# Recognition of a fimbrial adhesion domain by a minibinder

The target was a fimbrial-type adhesion domain-containing protein from Enterobacterales.

Target sequence: MLLTIWALSALIGAPAQAVTLNFSAILNPGTCTFSLDKSTLALDSVHLSQLTPSTLQVAQPFTLAVQDCSGTDASLAPVVNVSGDGIARDSKWLFRSSDSTTSGVGVMLVKTDVPPSYGSTEVKNGDNIPLAAAGVIPPDQNIRFYAGVTCGSLACTSEPATPGNLTARILFNLAYR

Starting binder sequence: SRSMRYRQSRAQNEAVERFQRELERVAREHGTEVESIREMPFSPRELVKDVTFKNGERFRFTVRKGGRVRVRRLPRRRR

Predicted structure:
């Protein structure tokens, strides 16, 4: 036991890797600071009886703040690219990370200022949300989202949800499109 | 030029996924959560994101073509 402790310390000693990381040679069109008022979507308290077909449960708002943007591209517009692991279920994209222990459920994400419903159009993996026109620096702005839990529609009956933890990891990236 | 279709390349998608996994690892190791990210757009050579955590620590994440994620501690941001 004691001999293994010093061996683990040797594994922590990473080799020094040099200098090729100084990439000032690539000029990005712009940059922004993104922040979320909530950074993790861990949804712990939905009773299975609430997961009925075509319902969206426990939808909670959160806000992406986009601030301190600079730089432009003359022909490409700045966007937020939304990405994350998930599943397609009844033609809806539902975010869910692969380490979730539930099945048959996911997080439906909606860009809206008002509480959504299952019928709302969801944000999908890979979707782009405009920040400004091409050539324009995005102003400081807030983008409101709701995230809720659903089992879908017909799949709620044919592949019923199971209990467990549901986690969704949703990443917001600056891109030019 | 606006009519040109841009497609998020498979390599860019994979870089985002590797960033996300490494971000989760660093957040867990430091017992904290992300506060903000200084976003640099995707580049042909690498993805770079400067992450500020709620505990005030800051790190630069760099993902190169070929899959490596490098994490470098940055000076804390002055308040």
């Amino acid at each position: 036991m004691l001999l293994t402790i010093w061996a683990l310390s040797a594994l922590i000693g990473a080799p020094a890797q040099a200098v090729t990381l100084n990439f000032s040679a690539i000029l990005n069109p712009g940059t922004c600071t993104f922040s979320l008022d909530k950074s993790t979507l861990a949804l712990d308290s939905v009773h299975l009886s609430q997961l009925t077909p075509s319902t969206l449960q426990v939808a909670q708002p959160f806000t992406l703040a986009v601030q301190d943007c600079s730089g432009t591209d003359a022909s490409l517009a700045p966007v937020v690219n939304v990405s994350g692991d998930g599943i397609a279920r009844d033609s809806k994209w539902l975010f869910r990370s692969s380490d979730s222990t539930t099945s048959g459920v996911g997080v439906m994400l909606v860009k809206t200022d008002v509480p959504p419903s299952y019928g709302s159009t969801e944000v999908k993996n890979g979707d782009n949300i405009p920040l400004a026109a091409a050539g324009v620096i995005p102003p400081d702005q807030n983008i409101r989202f709701y995230a809720g839990v659903t089992c879908g529609s017909l799949a709620c009956t044919s592949e019923p949800a199971t209990p467990g933890n549901l986690t969704a990891r949703i990443l917001f990236n600056l891109a030019y499109r | 030029s606006r009519s040109m279709r841009y497609r998020q390349s498979r390599a860019q998608n994979e870089a985002v996924e590797r960033f996300q996994r490494e971000l989760e690892r660093v957040a867990r190791e430091h017992g904290t959560e992300v506060e903000s990210i200084r976003e640099m757009p995707f580049s042909p050579r690498e993805l770079v994101k400067d992450v500020t955590f709620k505990n005030g620590e800051r790190f630069r994440f760099t993902v190169r073509k070929g899959g490596r994620v490098r994490v470098r501690r940055l000076p804390r941001r002055r308040r």

All structures and all changes in binding described here came from prediction, not measurement.

## The helix, strands and amino terminus

The first mutant, F19→Q in the binder's first helix, was predicted to be damaging. F19 had rested against target L171, and with glutamine the binder could no longer be placed reliably. A polar amide is probably a poor substitute for an aromatic ring against a leucine. The starting design remained the parent sequence.

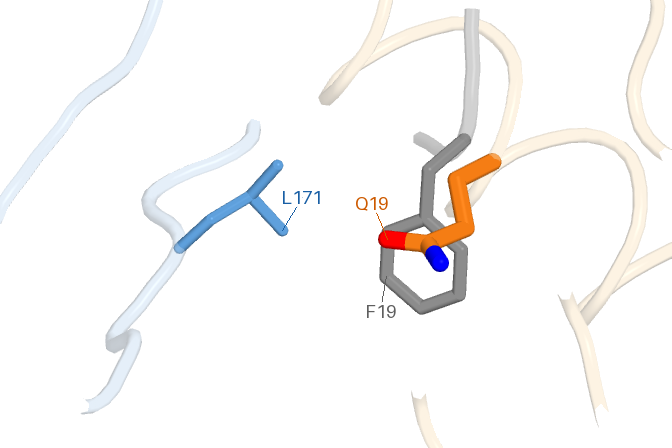
F19→Q beside target L171, with the old side chain in gray, the new one in orange and target residues in blue. The close-ups each come from a single predicted structure, whose polar contacts are dashed; the discussion ignores those that don't recur across predictions.

R38→I, in the first strand, lowered predicted affinity. The arginine had lain along target T31, C32 and T33, hydrogen-bonding to both threonines and to the backbone of target D68. Isoleucine suits a strand but has no side-chain donors, which may explain why no dependable complex emerged.

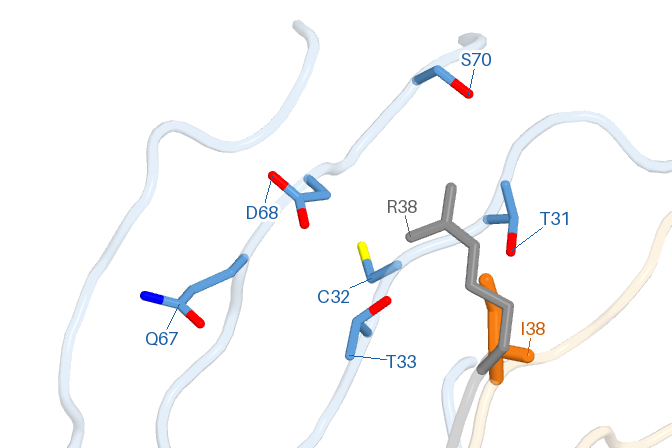
R38→I laid onto the parent's pose, near target T31, C32, T33 and D68.

With R2→L, near the amino terminus, predicted affinity also fell. R2 had made no lasting contact with the target, yet the mutant's binding mode was uncertain. The contacts did not explain this result.

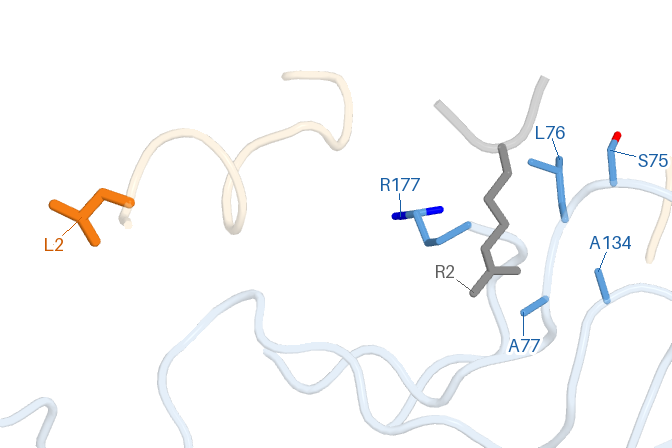
R2→L laid onto the parent's pose, with target S75, L76, A77 and R177.

The double mutant I37→R + K49→R, spanning the first and second strands, was predicted to be damaging. I37 had paired its backbone with target F34, and K49 had hydrogen-bonded to target N173. Arginine could in principle preserve either bond, but the mutant had no well-defined position on the target. Extra bulk or charge may have interfered, though neither change was tested alone.

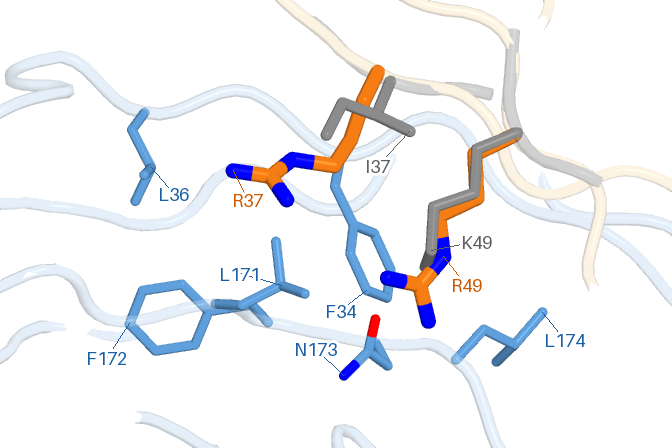
I37→R + K49→R laid onto the parent's pose, near target F34, L171 and N173.

## The loops flanking the first strand

Predicted affinity decreased with E33→S, in the loop leading into the first strand. The glutamate had formed a hydrogen bond with target S39, and the serine mutant could not be docked with confidence. Serine can also form hydrogen bonds, but it may have been too short to span this gap.

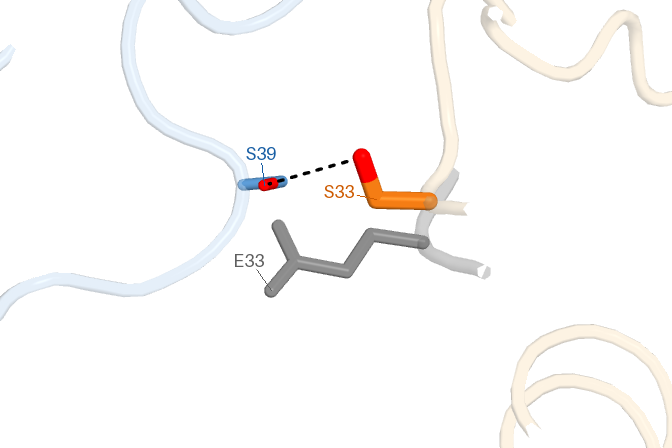
E33→S with target S39.

R45→G + R70→A gave a lower predicted affinity. R45, in the loop after the first strand, had leaned on target I26, whereas R70, in the fourth strand, had no persistent partner on the target. The mutant's placement was unresolved. Glycine removes the aliphatic stem that can cover an isoleucine and also loosens a loop, but an indirect effect of R70→A could not be excluded.

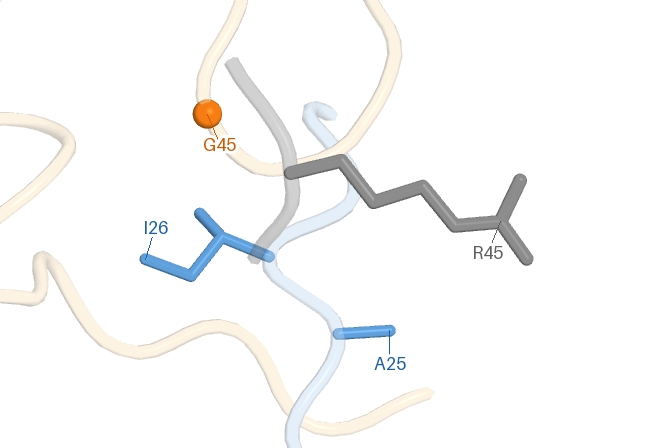
R45→G beside target A25 and I26.

## Polar side chains across the interface

R38→N, another change in the first strand, was predicted to be damaging. No reliable arrangement replaced the arginine's contacts with target T31, C32, T33 and D68. Since polar asparagine and nonpolar isoleucine both fared poorly, the position probably needed arginine's particular combination of a long stem and a hydrogen-bonding tip.

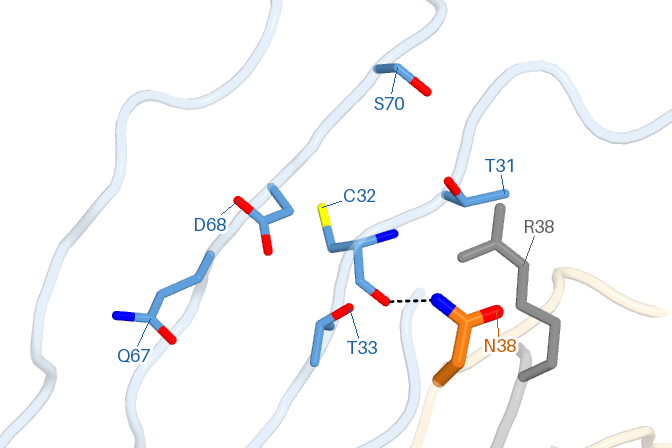
R38→N with target T31, C32, T33 and D68.

For the paired charge reversals E24→K + E39→K, predicted affinity was lower. E24, in the first helix, had formed a salt bridge with target R169. E39, in the first strand, had made backbone bonds to target T31 and C32, lain against target F34, N173 and L174, and hydrogen-bonded to the L174 backbone. The mutant yielded no credible complex. Lysine at 24 would face a like charge, and at 39 it could not accept a side-chain hydrogen bond, so either change might have been responsible.

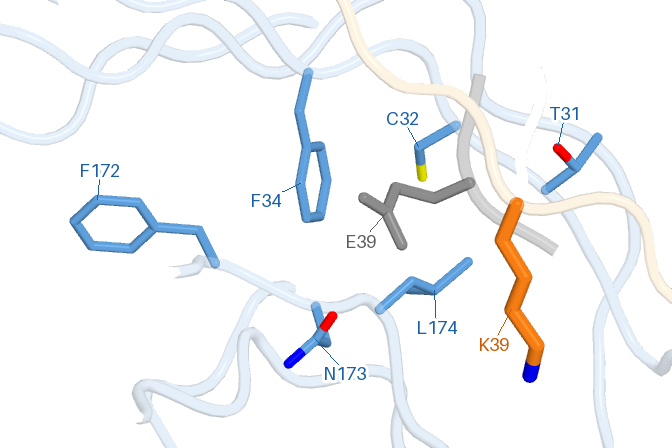
E39→K laid onto the parent's pose, near target C32, F34, N173 and L174.

Q8→H, in the loop before the first helix, reduced predicted affinity. The glutamine had hydrogen-bonded to target N81, and with histidine the binder's orientation became uncertain. A rigid ring may not have reproduced the geometry available to a flexible amide.

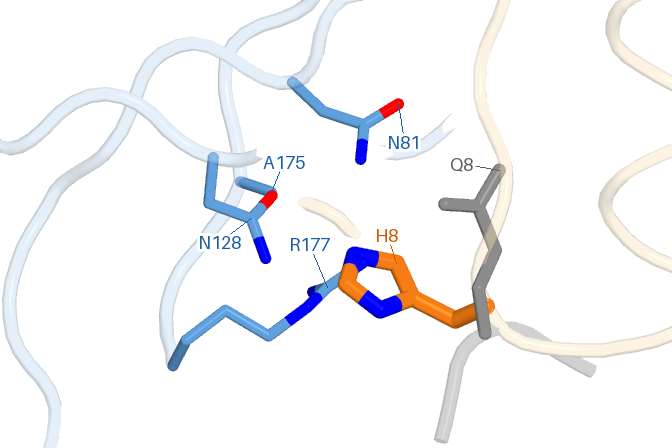
Q8→H laid onto the parent's pose, near target N81, A175 and R177.

## The margins of the interface

M40→A, just past the first strand, was predicted to be tolerated, leaving affinity about the same. Methionine had only grazed target N28 and T31, and alanine made similarly faint contact with these and with target G30 and L174. Binder E39 lost its hydrogen bond to the target L174 backbone at no evident net cost. The methionine apparently contributed little, and without a gain the change was not kept.

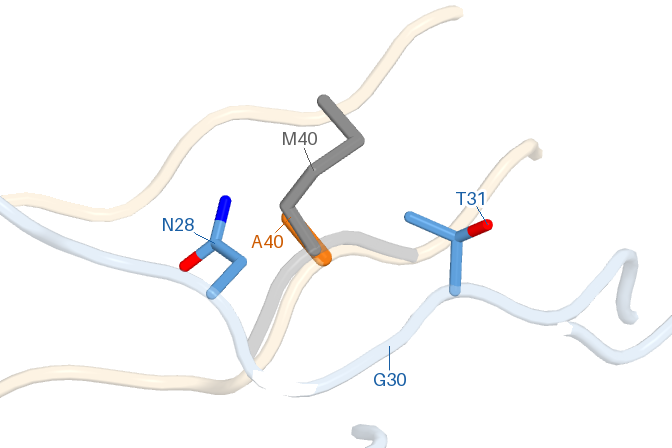
M40→A near target N28, G30 and T31.

R21→E, in the first helix, was predicted to be damaging. R21 had no stable contact with the target, but the mutant could not be positioned reliably. Repulsion from target D85, already close to binder E17, was one possibility, although the contacts did not establish it.

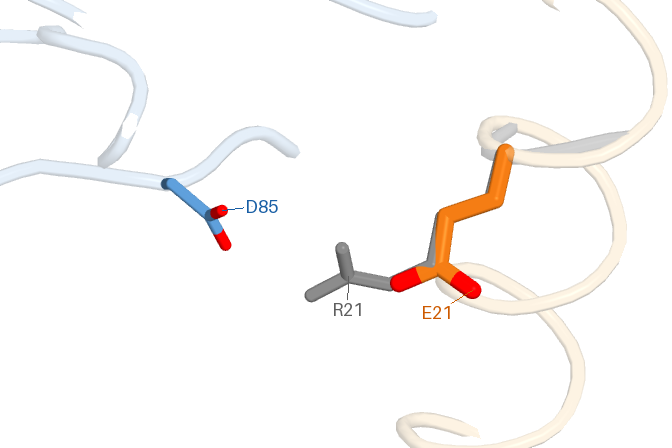
R21→E laid onto the parent's pose, with target D85.

The conservative change E46→D, in the second strand, decreased predicted affinity. E46 had not engaged the target consistently, so no lost contact accounted for the mutant's ill-defined binding mode. Such sensitivity at positions without steady contacts suggested that the starting complex was only marginally supported, a reason for caution in interpreting the other losses.

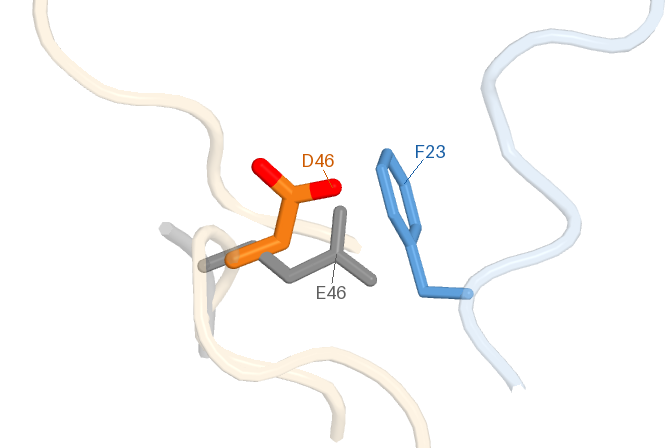
E46→D laid onto the parent's pose, with target F23.

## The helix face and the end of the first strand

Q20→M, in the first helix, was predicted to be advantageous. Glutamine had merely brushed target R169, I170 and L171, whereas methionine settled against R169 and L171. Its flexible, nonpolar chain probably suited the leucine and the aliphatic part of the arginine.

The binder also shifted on the target. Binder E17 gained a hydrogen bond to target S97 and a salt bridge to R169, while binder R21 approached the like charge of R169. Binder E24 kept its salt bridge but no longer lay closely against that arginine. This mutant became the parent sequence.

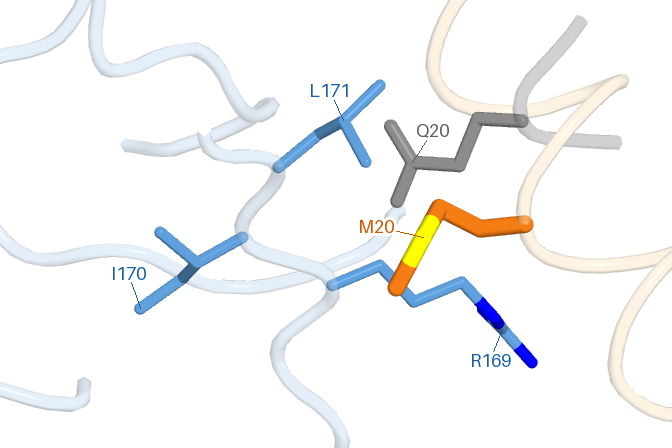
Q20→M with target R169, I170 and L171.

On that background, E39→S in the first strand lowered predicted affinity. Glutamate had paired its backbone with target C32, nestled against target F34 and L174, and hydrogen-bonded to the L174 backbone. Serine instead made a backbone bond to target T31 and a hydrogen bond to target N173. Nearby, binder R38 lost its bond to target T31 and its close fit with T33, and binder P41 drew away from target N28. The short side chain seemed unable to fill the site and hold the neighboring segment in place, and the change was dropped.

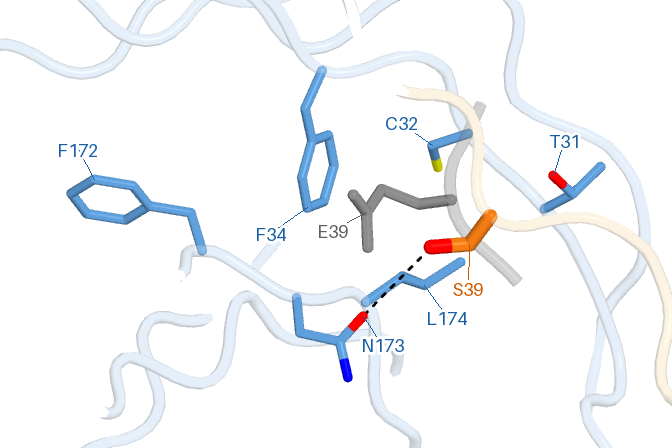
E39→S with target T31, C32, F34, N173 and L174.

Predicted affinity increased with E24→I + M40→H. In the helix, isoleucine exchanged the salt bridge to target R169 for nonpolar contact with the same residue. In the loop, methionine had by now come to rest on target N28, whereas histidine only skimmed target N28, T31 and L174. Binder K49 gained a hydrogen bond to the backbone of target F172. Binder E17 lost its links to target S97 and R169, and binder R21 moved clear of R169. This comparison could not apportion the gain, and both changes entered the parent sequence.

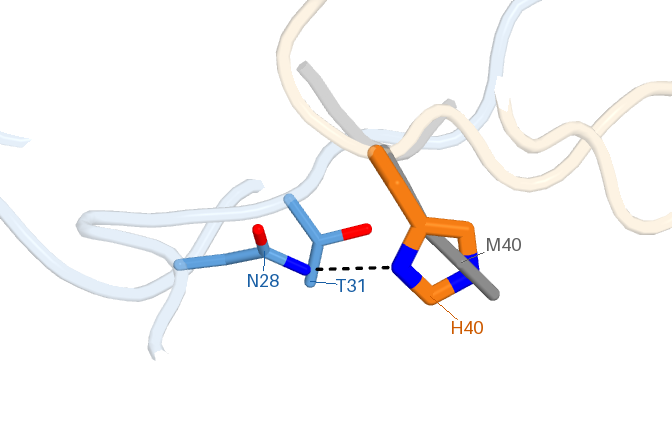
M40→H near target N28 and T31.

The reversion I24→E, in the helix, gave a higher predicted affinity than that parent. Glutamate retained close contact with target R169 and restored the salt bridge, while binder V48 came to lie against target I26. A side chain offering both a short aliphatic stem and an opposite charge apparently suited the arginine better than a purely nonpolar one, and it was kept.

This mutant differed from the earlier Q20→M design only by M40→H, so the histidine could now be credited with a predicted gain. Here it hydrogen-bonded to target N28, a plausible advantage over methionine or alanine.

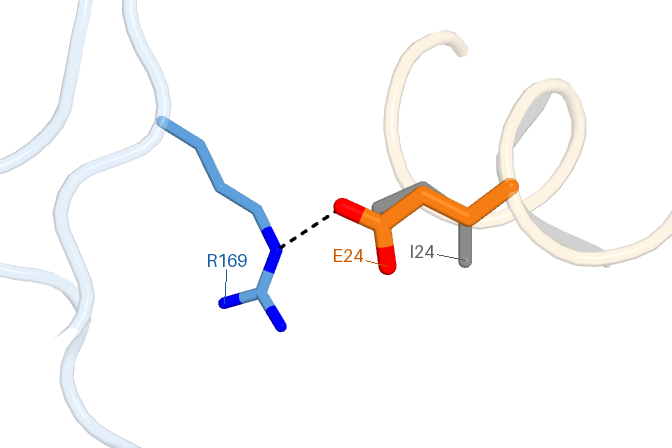
I24→E with target R169.

## The interface as a whole

The best design was the last, carrying Q20→M + M40→H relative to the start. Its predicted affinity was far higher than that of the starting design, and its interface was modelled with confidence.

Final binder sequence: SRSMRYRQSRAQNEAVERFMRELERVAREHGTEVESIREHPFSPRELVKDVTFKNGERFRFTVRKGGRVRVRRLPRRRR

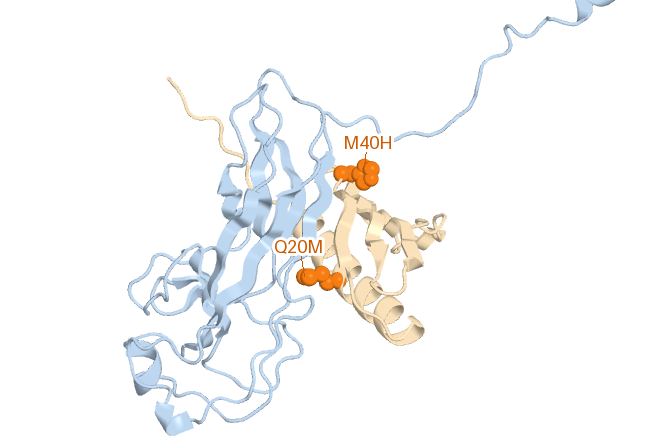
The final complex, with the target in pale blue, the binder in pale orange and the side chains that differ from the start as orange spheres.

The predictions favored a binder that paired a strand with the target while covering the surface around target L171 with a helix. The backbones of binder I37, E39 and F42 bonded to target F34, C32 and L174, respectively. Along this segment, the preferred side chains were a long hydrogen-bond donor at R38, reaching target T31, T33 and D68, glutamate at 39 against target F34 and L174, and a polar ring at H40 beside target N28.

On the helix, the predictions favored nonpolar side chains facing target L171, supplied by V16, F19 and M20, and an acid at 24 opposite target R169. Binder Q8, E33 and K49 added hydrogen bonds to target N81, S39 and N173, respectively.

The changes to avoid, on these predictions, were polar amides at binder positions 19 and 20, shorter side chains at 33, 38 and 39, and histidine at 8. Lysines at 24 and 39, arginines at 37 and 49, and truncations at 45 and 70 were disfavored as pairs. Even positions without steady target contacts, such as 2, 21 and 46, could not be assumed free to vary.